The surface covered by this nanobody was a helical stretch, the loop that follows it, and a neighbouring patch of strand and loop on a GIY-YIG domain-containing protein from Actinomycetes. All structures were computed, and every effect on binding was judged from a model's assessment of the interface rather than measured.

Target sequence: MSGFLIEYNRKTGRSKIREFKGSGGPRLALVQRLKLEKGRHDSNIEYVSLNSDSLETIKKTHSRYFMVMAEAPTA

Starting nanobody, numbered sequentially along the chain: EVQLVESGGGLVQPGGSLTLSCAASGFTVSSYNMAWYRQAPGKKRELVAGIYIGDGTDYMDSVKGRFTISRDNAKNSVYLQMNSLRAEDTAVYYCAATDIYKDGRIYWGQGTLVTVSS

A model of the two together, with the target as the first chain:
Amino acid sequence: MSGFLIEYNRKTGRSKIREFKGSGGPRLALVQRLKLEKGRHDSNIEYVSLNSDSLETIKKTHSRYFMVMAEAPTA
Amino acid sequence: EVQLVESGGGLVQPGGSLTLSCAASGFTVSSYNMAWYRQAPGKKRELVAGIYIGDGTDYMDSVKGRFTISRDNAKNSVYLQMNSLRAEDTAVYYCAATDIYKDGRIYWGQGTLVTVSS
């Protein structure tokens, strides 16, 4: 079980995704989301924190955040 | 081979309507995230509307209530119904498709020009 933090740009359709592994990961993702929302300057940026065992599950349930990937993503 | 062919662009008066079509081949439109983007001269390309796997839809704020994205699986096509058009909607409109389960690659059509002028 991991926490995932998604930063989604509504104007470009781009997402940045961070995984917080371990049993405390879901809480860390939520805490970071709330911190980023307080400091947000751009109304086009949306923050979401999710609990999941895998990124593949999130792609199935929250596909809107995967319209555009960064060019040439690395492992 | 993935191909996207846009059509339906043209010159229209403010307040008018236009329907854009995106015919897809090489994949099934219901299996990809589909979107319309637009690019005005001197501006960056921006997301106008998306229709996602699972049929969720999103719109940029300035087009909500005026534009409708839809999918016709039988024709393997995506549409953008544009109503109450404004001069600010003038742009080249691009259909986009993303395979989120493979490499997340985004495929683009060649674009169709929409000009809104009085």
């Amino acid at each position: 079980m991991s926490g995932f933090l998604i930063e989604y740009n509504r104007k470009t359709g781009r997402s940045k995704i961070r995984e917080f592994k371990g049993s405390g990961g879901p809480r860390l993702a939520l805490v970071q989301r709330l911190k980023l929302e307080k400091g947000r300057h751009d109304s086009n940026i949306e923050y979401v924190s999710l609990n999941s065992d895998s990124l593949e599950t999130i792609k199935k349930t929250h596909s809107r955040y995967f319209m555009v990937m960064a060019e040439a993503p690395t492992a | 081979e993935v191909q996207l062919v846009e059509s339906g662009g043209g010159l229209v008066q403010p307040g008018g309507s236009l329907t854009l079509s995106c015919a897809a081949s090489g994949f099934t439109v219901s299996s990809y995230n589909m979107a319309w983007y637009r690019q005005a001269p001197g501006k960056k390309r921006e997301l106008v509307a998306g229709i996602y796997i699972g049929d969720g839809t999103d719109y940029m704020d300035s087009v909500k209530g005026r534009f409708t994205i839809s999918r016709d699986n039988a024709k393997n096509s995506v549409y953008l119904q544009m109503n109450s058009l404004r001069a600010e909607d003038t742009a080249v409109y691009y259909c986009a498709a993303t395979d989120i389960y493979k490499d997340g690659r985004i495929y683009w059509g060649q674009g169709t020009l929409v000009t809104v002028s009085s």

In the starting model, the binder's CDR loops gathered around target K59, S63, R64, F66 and M67, while its framework residues Y37 and L47 hydrogen-bonded to the backbone of target T12 and K11, respectively. Each candidate carried one or more swaps in the template, the best binder up to that point, and was compared with it.

## Candidate 1: I100Y

In CDR3, I100 rested against target S63 and F66, and its backbone hydrogen-bonded to target K59. With tyrosine there, predicted affinity fell sharply. No reliable pose emerged, perhaps because the ring was too bulky for the site.

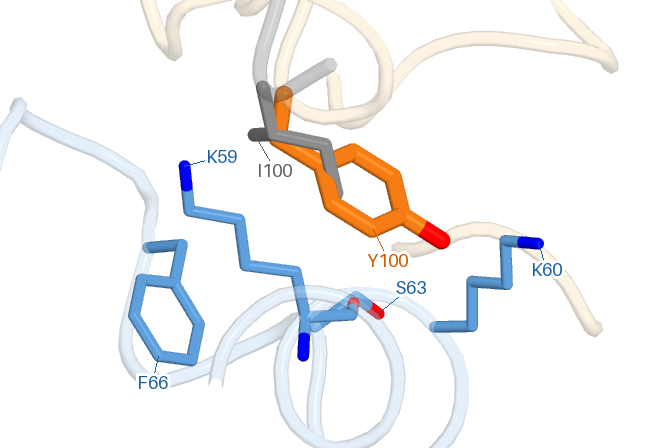
I100Y near target K59, K60, S63 and F66, with the old side chain gray, the new one orange and target residues blue. Dashes in these pictures mark polar contacts in a single prediction; some don't hold up in repeat predictions, and the text doesn't count them.

## Candidate 2: G54N

G54 in CDR2 had no lasting contact with the target. Swapping it for asparagine caused a large fall in predicted affinity. The binder's placement became uncertain, and the contacts offered no explanation.

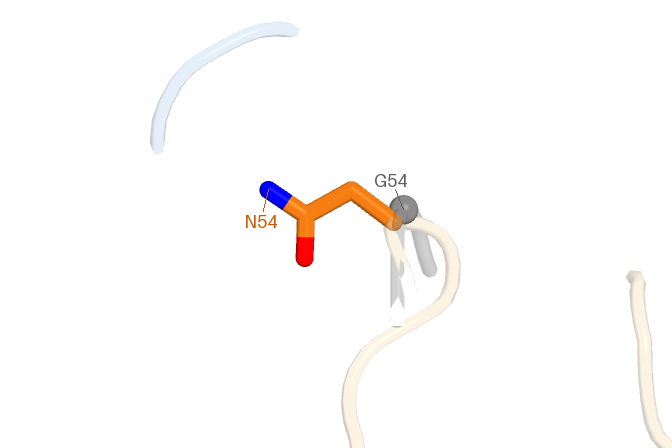
G54N laid onto the template's pose, with no target residue close enough to draw.

## Candidate 3: T98L+I100Q+Y101Q

Binder T98 lay against target M67 and hydrogen-bonded to its backbone, I100 met target S63 and F66, and Y101 leaned on target K59. Predicted affinity dropped steeply when all three changed. The complex could not be modelled with confidence, and no single swap could be blamed.

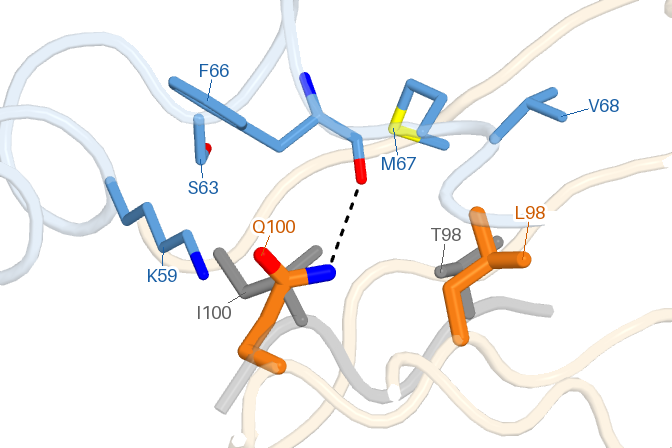
I100Q and T98L with target K59, S63, F66, M67 and V68.

## Candidate 4: Y52V

The ring of Y52 in CDR2 lay against target R64 and M67. Valine left predicted affinity far lower. There was no dependable pose, and the short side chain probably could not cover the same surface.

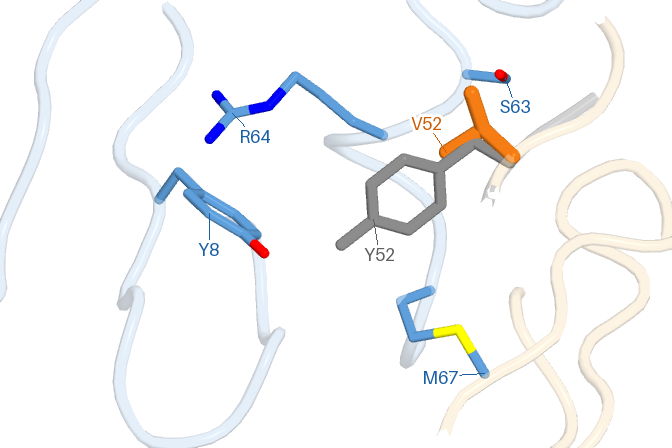
Y52V overlaid on the template's pose, beside target Y8, S63, R64 and M67.

## Candidate 5: Y52W+A97L+Y101E

These swaps replaced Y52, beside target R64 and M67; A97, which grazed target M67; and Y101, against target K59. Together they lowered predicted affinity greatly. No clear binding mode remained; crowding around target M67 was plausible, although no swap was tested separately.

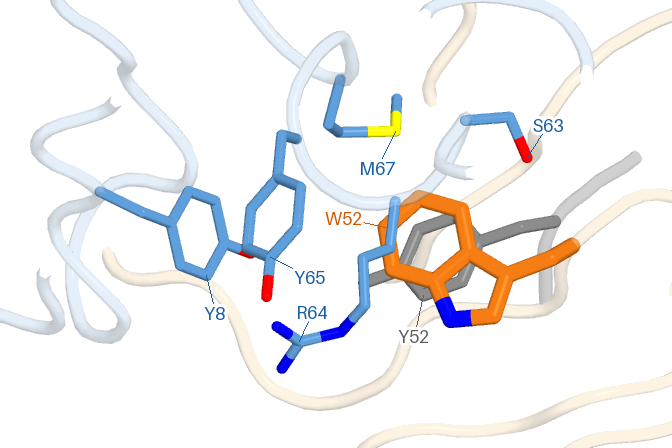
Y52W laid onto the template's pose, near target Y8, S63, R64, Y65 and M67.

## Candidate 6: I106L

I106 in CDR3 only brushed target M67 and V68. Predicted affinity rose with leucine, and this candidate became the template. L106 settled against target V68, probably because branching one carbon farther from the backbone brought its nonpolar tip closer to the valine.

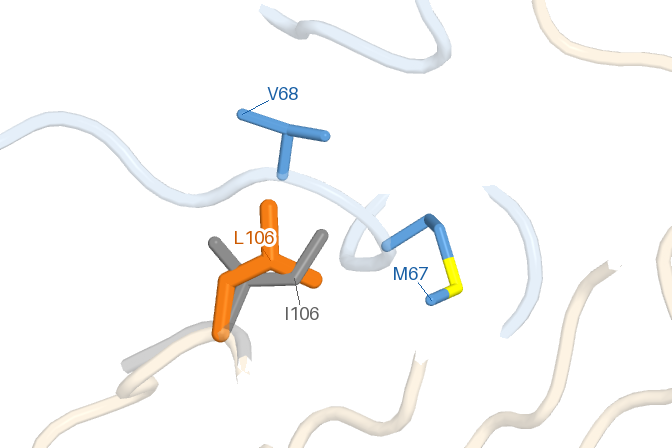
I106L beside target M67 and V68.

## Candidate 7: G54N

G54, which had lacked a steady target partner, was again swapped for asparagine, now alongside L106. Predicted affinity fell far below the template's. The pose was again unresolved, so the leucine in CDR3 had not made this swap tolerable.

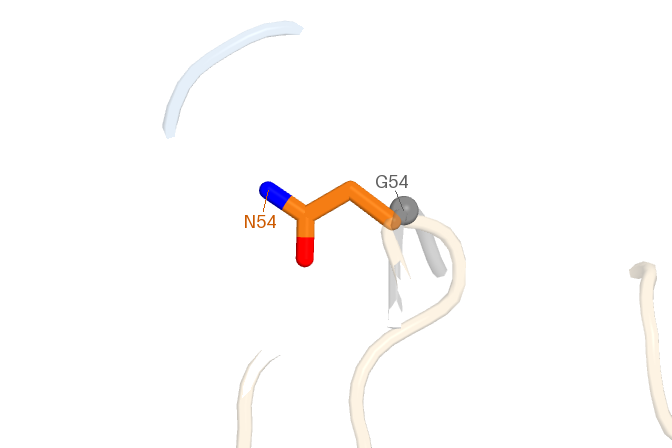
G54N superimposed on the template's pose, with no target residue near enough to show.

## Candidate 8: D58E+Y101D+L106G

Binder D58 formed a salt bridge with target R64, Y101 lay along target K59 and K60, and L106 touched target V68. The combined swaps brought a steep fall in predicted affinity. No trustworthy pose was found. Glycine presumably gave up the nonpolar contact, but its share of the loss was unknown.

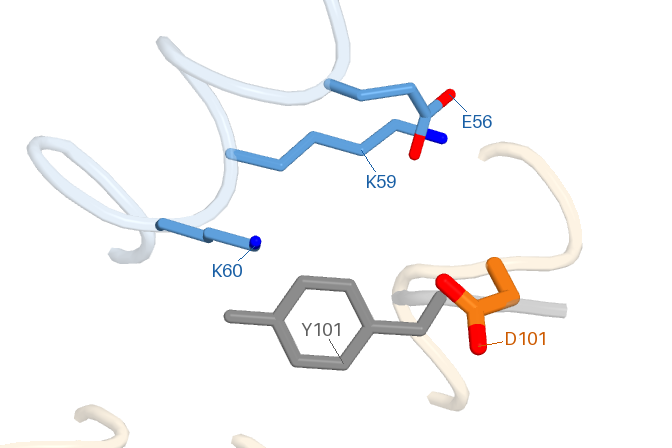
Y101D placed on the template's pose, near target E56, K59 and K60.

## Candidate 9: I100W

In this template, I100 nestled among target K59, S63, F66 and M69. Tryptophan cut predicted affinity severely. Like tyrosine, it left the binding mode uncertain, suggesting that the site suited a compact aliphatic group better than a large ring.

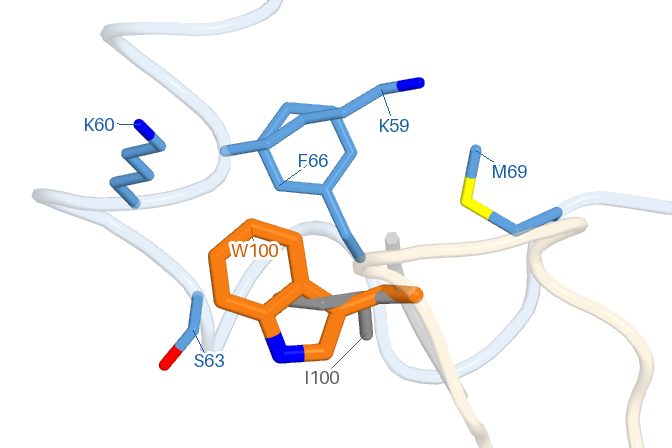
I100W among target K59, K60, S63, F66 and M69.

## Candidate 10: T98K

T98, which touched target M67 and hydrogen-bonded to its backbone, was now changed alone. Predicted affinity plunged. The binder could not be placed reliably; a long, charged lysine was probably a poor substitute for a small hydroxyl-bearing residue beside this nonpolar loop.

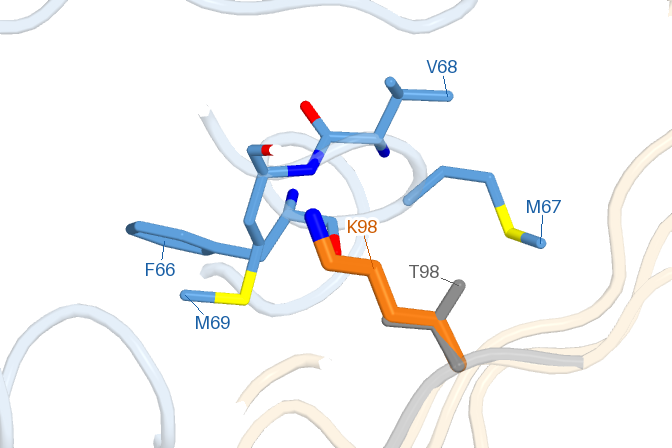
T98K overlaid on the template's pose, with target F66, M67, V68 and M69.

## Candidate 11: D58N

This swap kept the size of D58 but removed the charge that paired it with target R64. A large fall in predicted affinity followed. N58 merely skimmed target Y8 and R64, and binder Y101 lost its contact with target K59. The salt bridge therefore seemed to steady the wider interface.

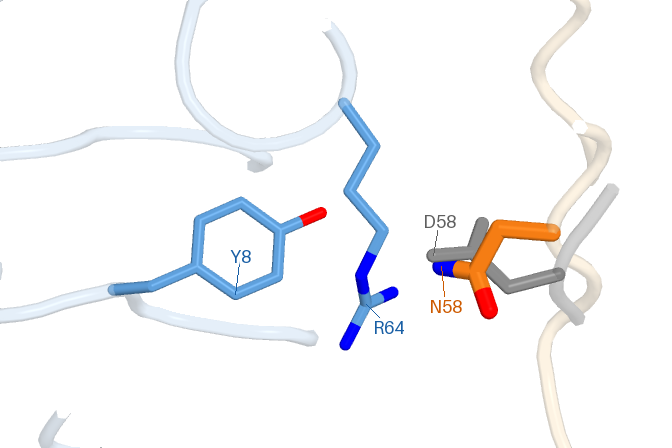
D58N beside target Y8 and R64.

## Candidate 12: S30T+G54N+G104N

Neither S30 in CDR1 nor G54 had a steady target contact, and G104 in CDR3 scarcely reached target M69. Predicted affinity rose, and all three swaps entered the template.

N54 hydrogen-bonded to the backbone of target T61, lay against target S63 and bonded to it through its own backbone, while binder I53 lost its bond to that serine. N104 rested on target M69, and T30 remained without a partner. Since G54N alone had twice been unfavorable, it apparently depended on one or both companion swaps.

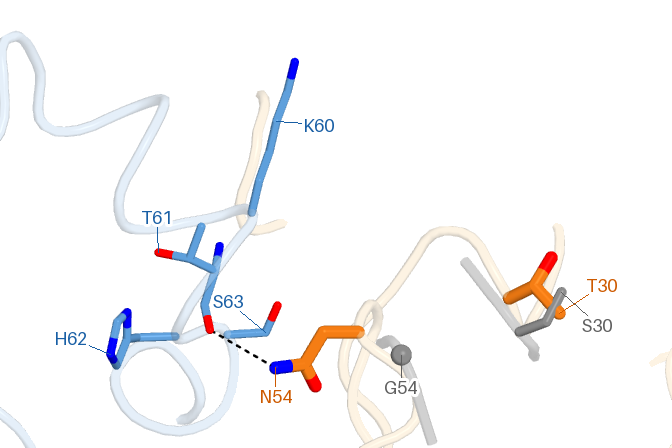
G54N and S30T, with target K60, T61, H62 and S63.

## Candidate 13: A97V

A97 in CDR3 made only glancing contact with target M67. With valine, predicted affinity fell a long way. The model found no convincing pose, possibly because there was no room for a branched side chain.

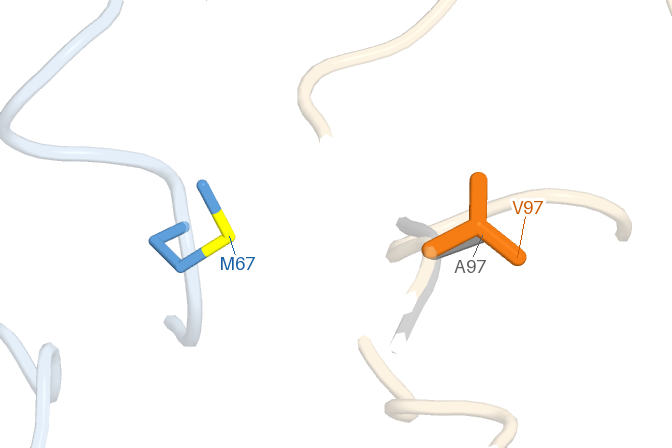
A97V beside target M67.

## Candidate 14: Y101M

Y101 leaned on K59 in the target's helix. Methionine raised predicted affinity and was carried forward. M101 lay across target E56, K59 and K60, while binder I100 gained packing against target K59 and S63, and binder Y37 against target M67. A flexible chain may have followed the hydrocarbon stems of the charged helix residues better than a rigid ring.

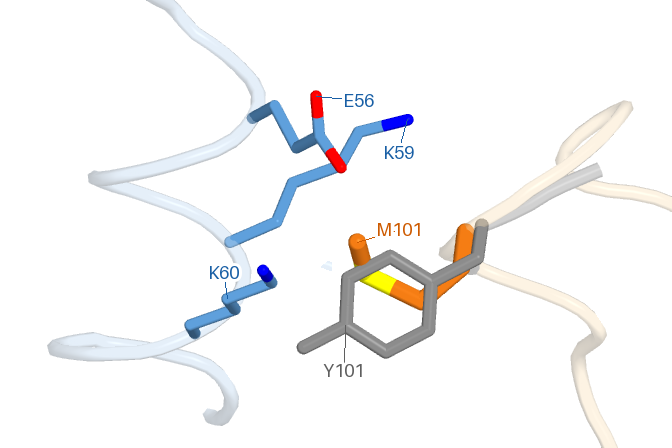
Y101M with target E56, K59 and K60.

## Candidate 15: D58I

D58 still formed its salt bridge with target R64. Isoleucine sent predicted affinity sharply down. No pose was well supported, and, as with asparagine, loss of the negative charge was the likely cause.

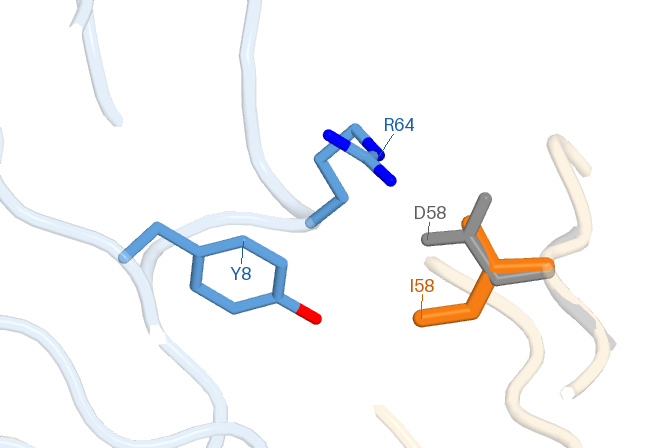
D58I laid onto the template's pose, near target Y8 and R64.

## Candidate 16: N54P

N54 hydrogen-bonded to target T61 and S63. Predicted affinity fell when proline replaced it. P54 made no steady contact, and although binder I53 regained its bond to target S63, I100 lost packing with target K59, as did M101 with target E56 and K59. Proline's lack of a backbone NH and a polar side chain probably contributed.

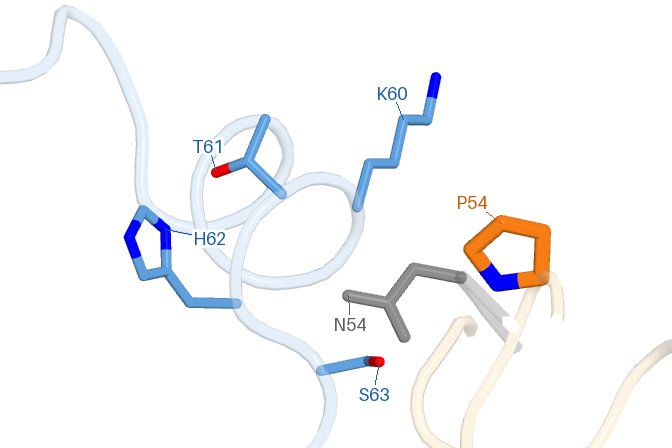
N54P with target K60, T61, H62 and S63.

## Candidate 17: N54D

The same asparagine, partnered with target T61 and S63, was swapped for similarly shaped aspartate. Predicted affinity was essentially unchanged, and the template kept N54. D54 lacked the bond to target T61 but retained the contacts with target S63 and added a bond to that serine's backbone, which may have compensated.

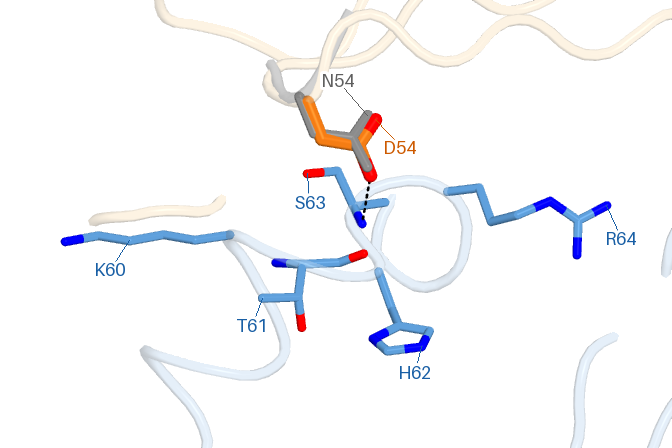
N54D with target K60, T61, H62, S63 and R64.

## What the predictions favored

Candidate 14 was the best overall, carrying S30T+G54N+Y101M+G104N+I106L. Its interface was confidently modelled, and its predicted affinity stood far above that of the start.

Final sequence: EVQLVESGGGLVQPGGSLTLSCAASGFTVTSYNMAWYRQAPGKKRELVAGIYINDGTDYMDSVKGRFTISRDNAKNSVYLQMNSLRAEDTAVYYCAATDIMKDNRLYWGQGTLVTVSS

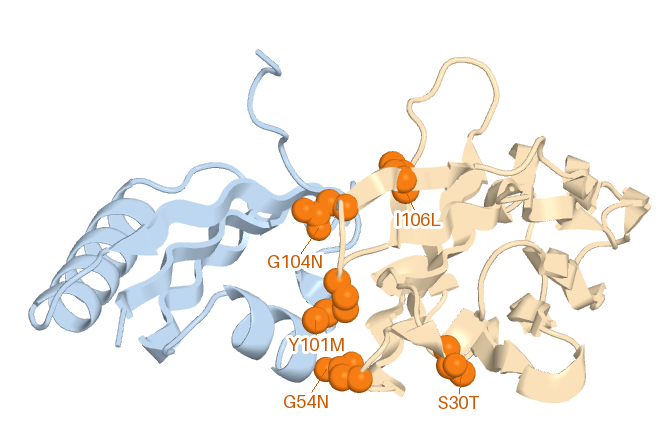
The final complex, with the target pale blue, the binder pale orange and side chains that differ from the start as orange spheres.

In CDR2, the predictions favored aspartate at binder position 58, facing target R64, and tyrosine at 52, against target S63 and R64. Position 54 suited asparagine or aspartate bonded to target S63, but this was seen only with T30 and N104 present.

In CDR3, they favored threonine at 98 beside target M67, along with nonpolar, nonaromatic side chains: isoleucine at 100 by target F66, methionine at 101 along the helix, and leucine at 106 on target V68. Binder N33, A35, Y37 and L47 also made contacts but were never varied.

The changes to avoid, by these predictions, were removing the charge at binder position 58, shrinking 52 to valine, enlarging A97, and placing lysine at 98, a large ring at 100 or proline at 54.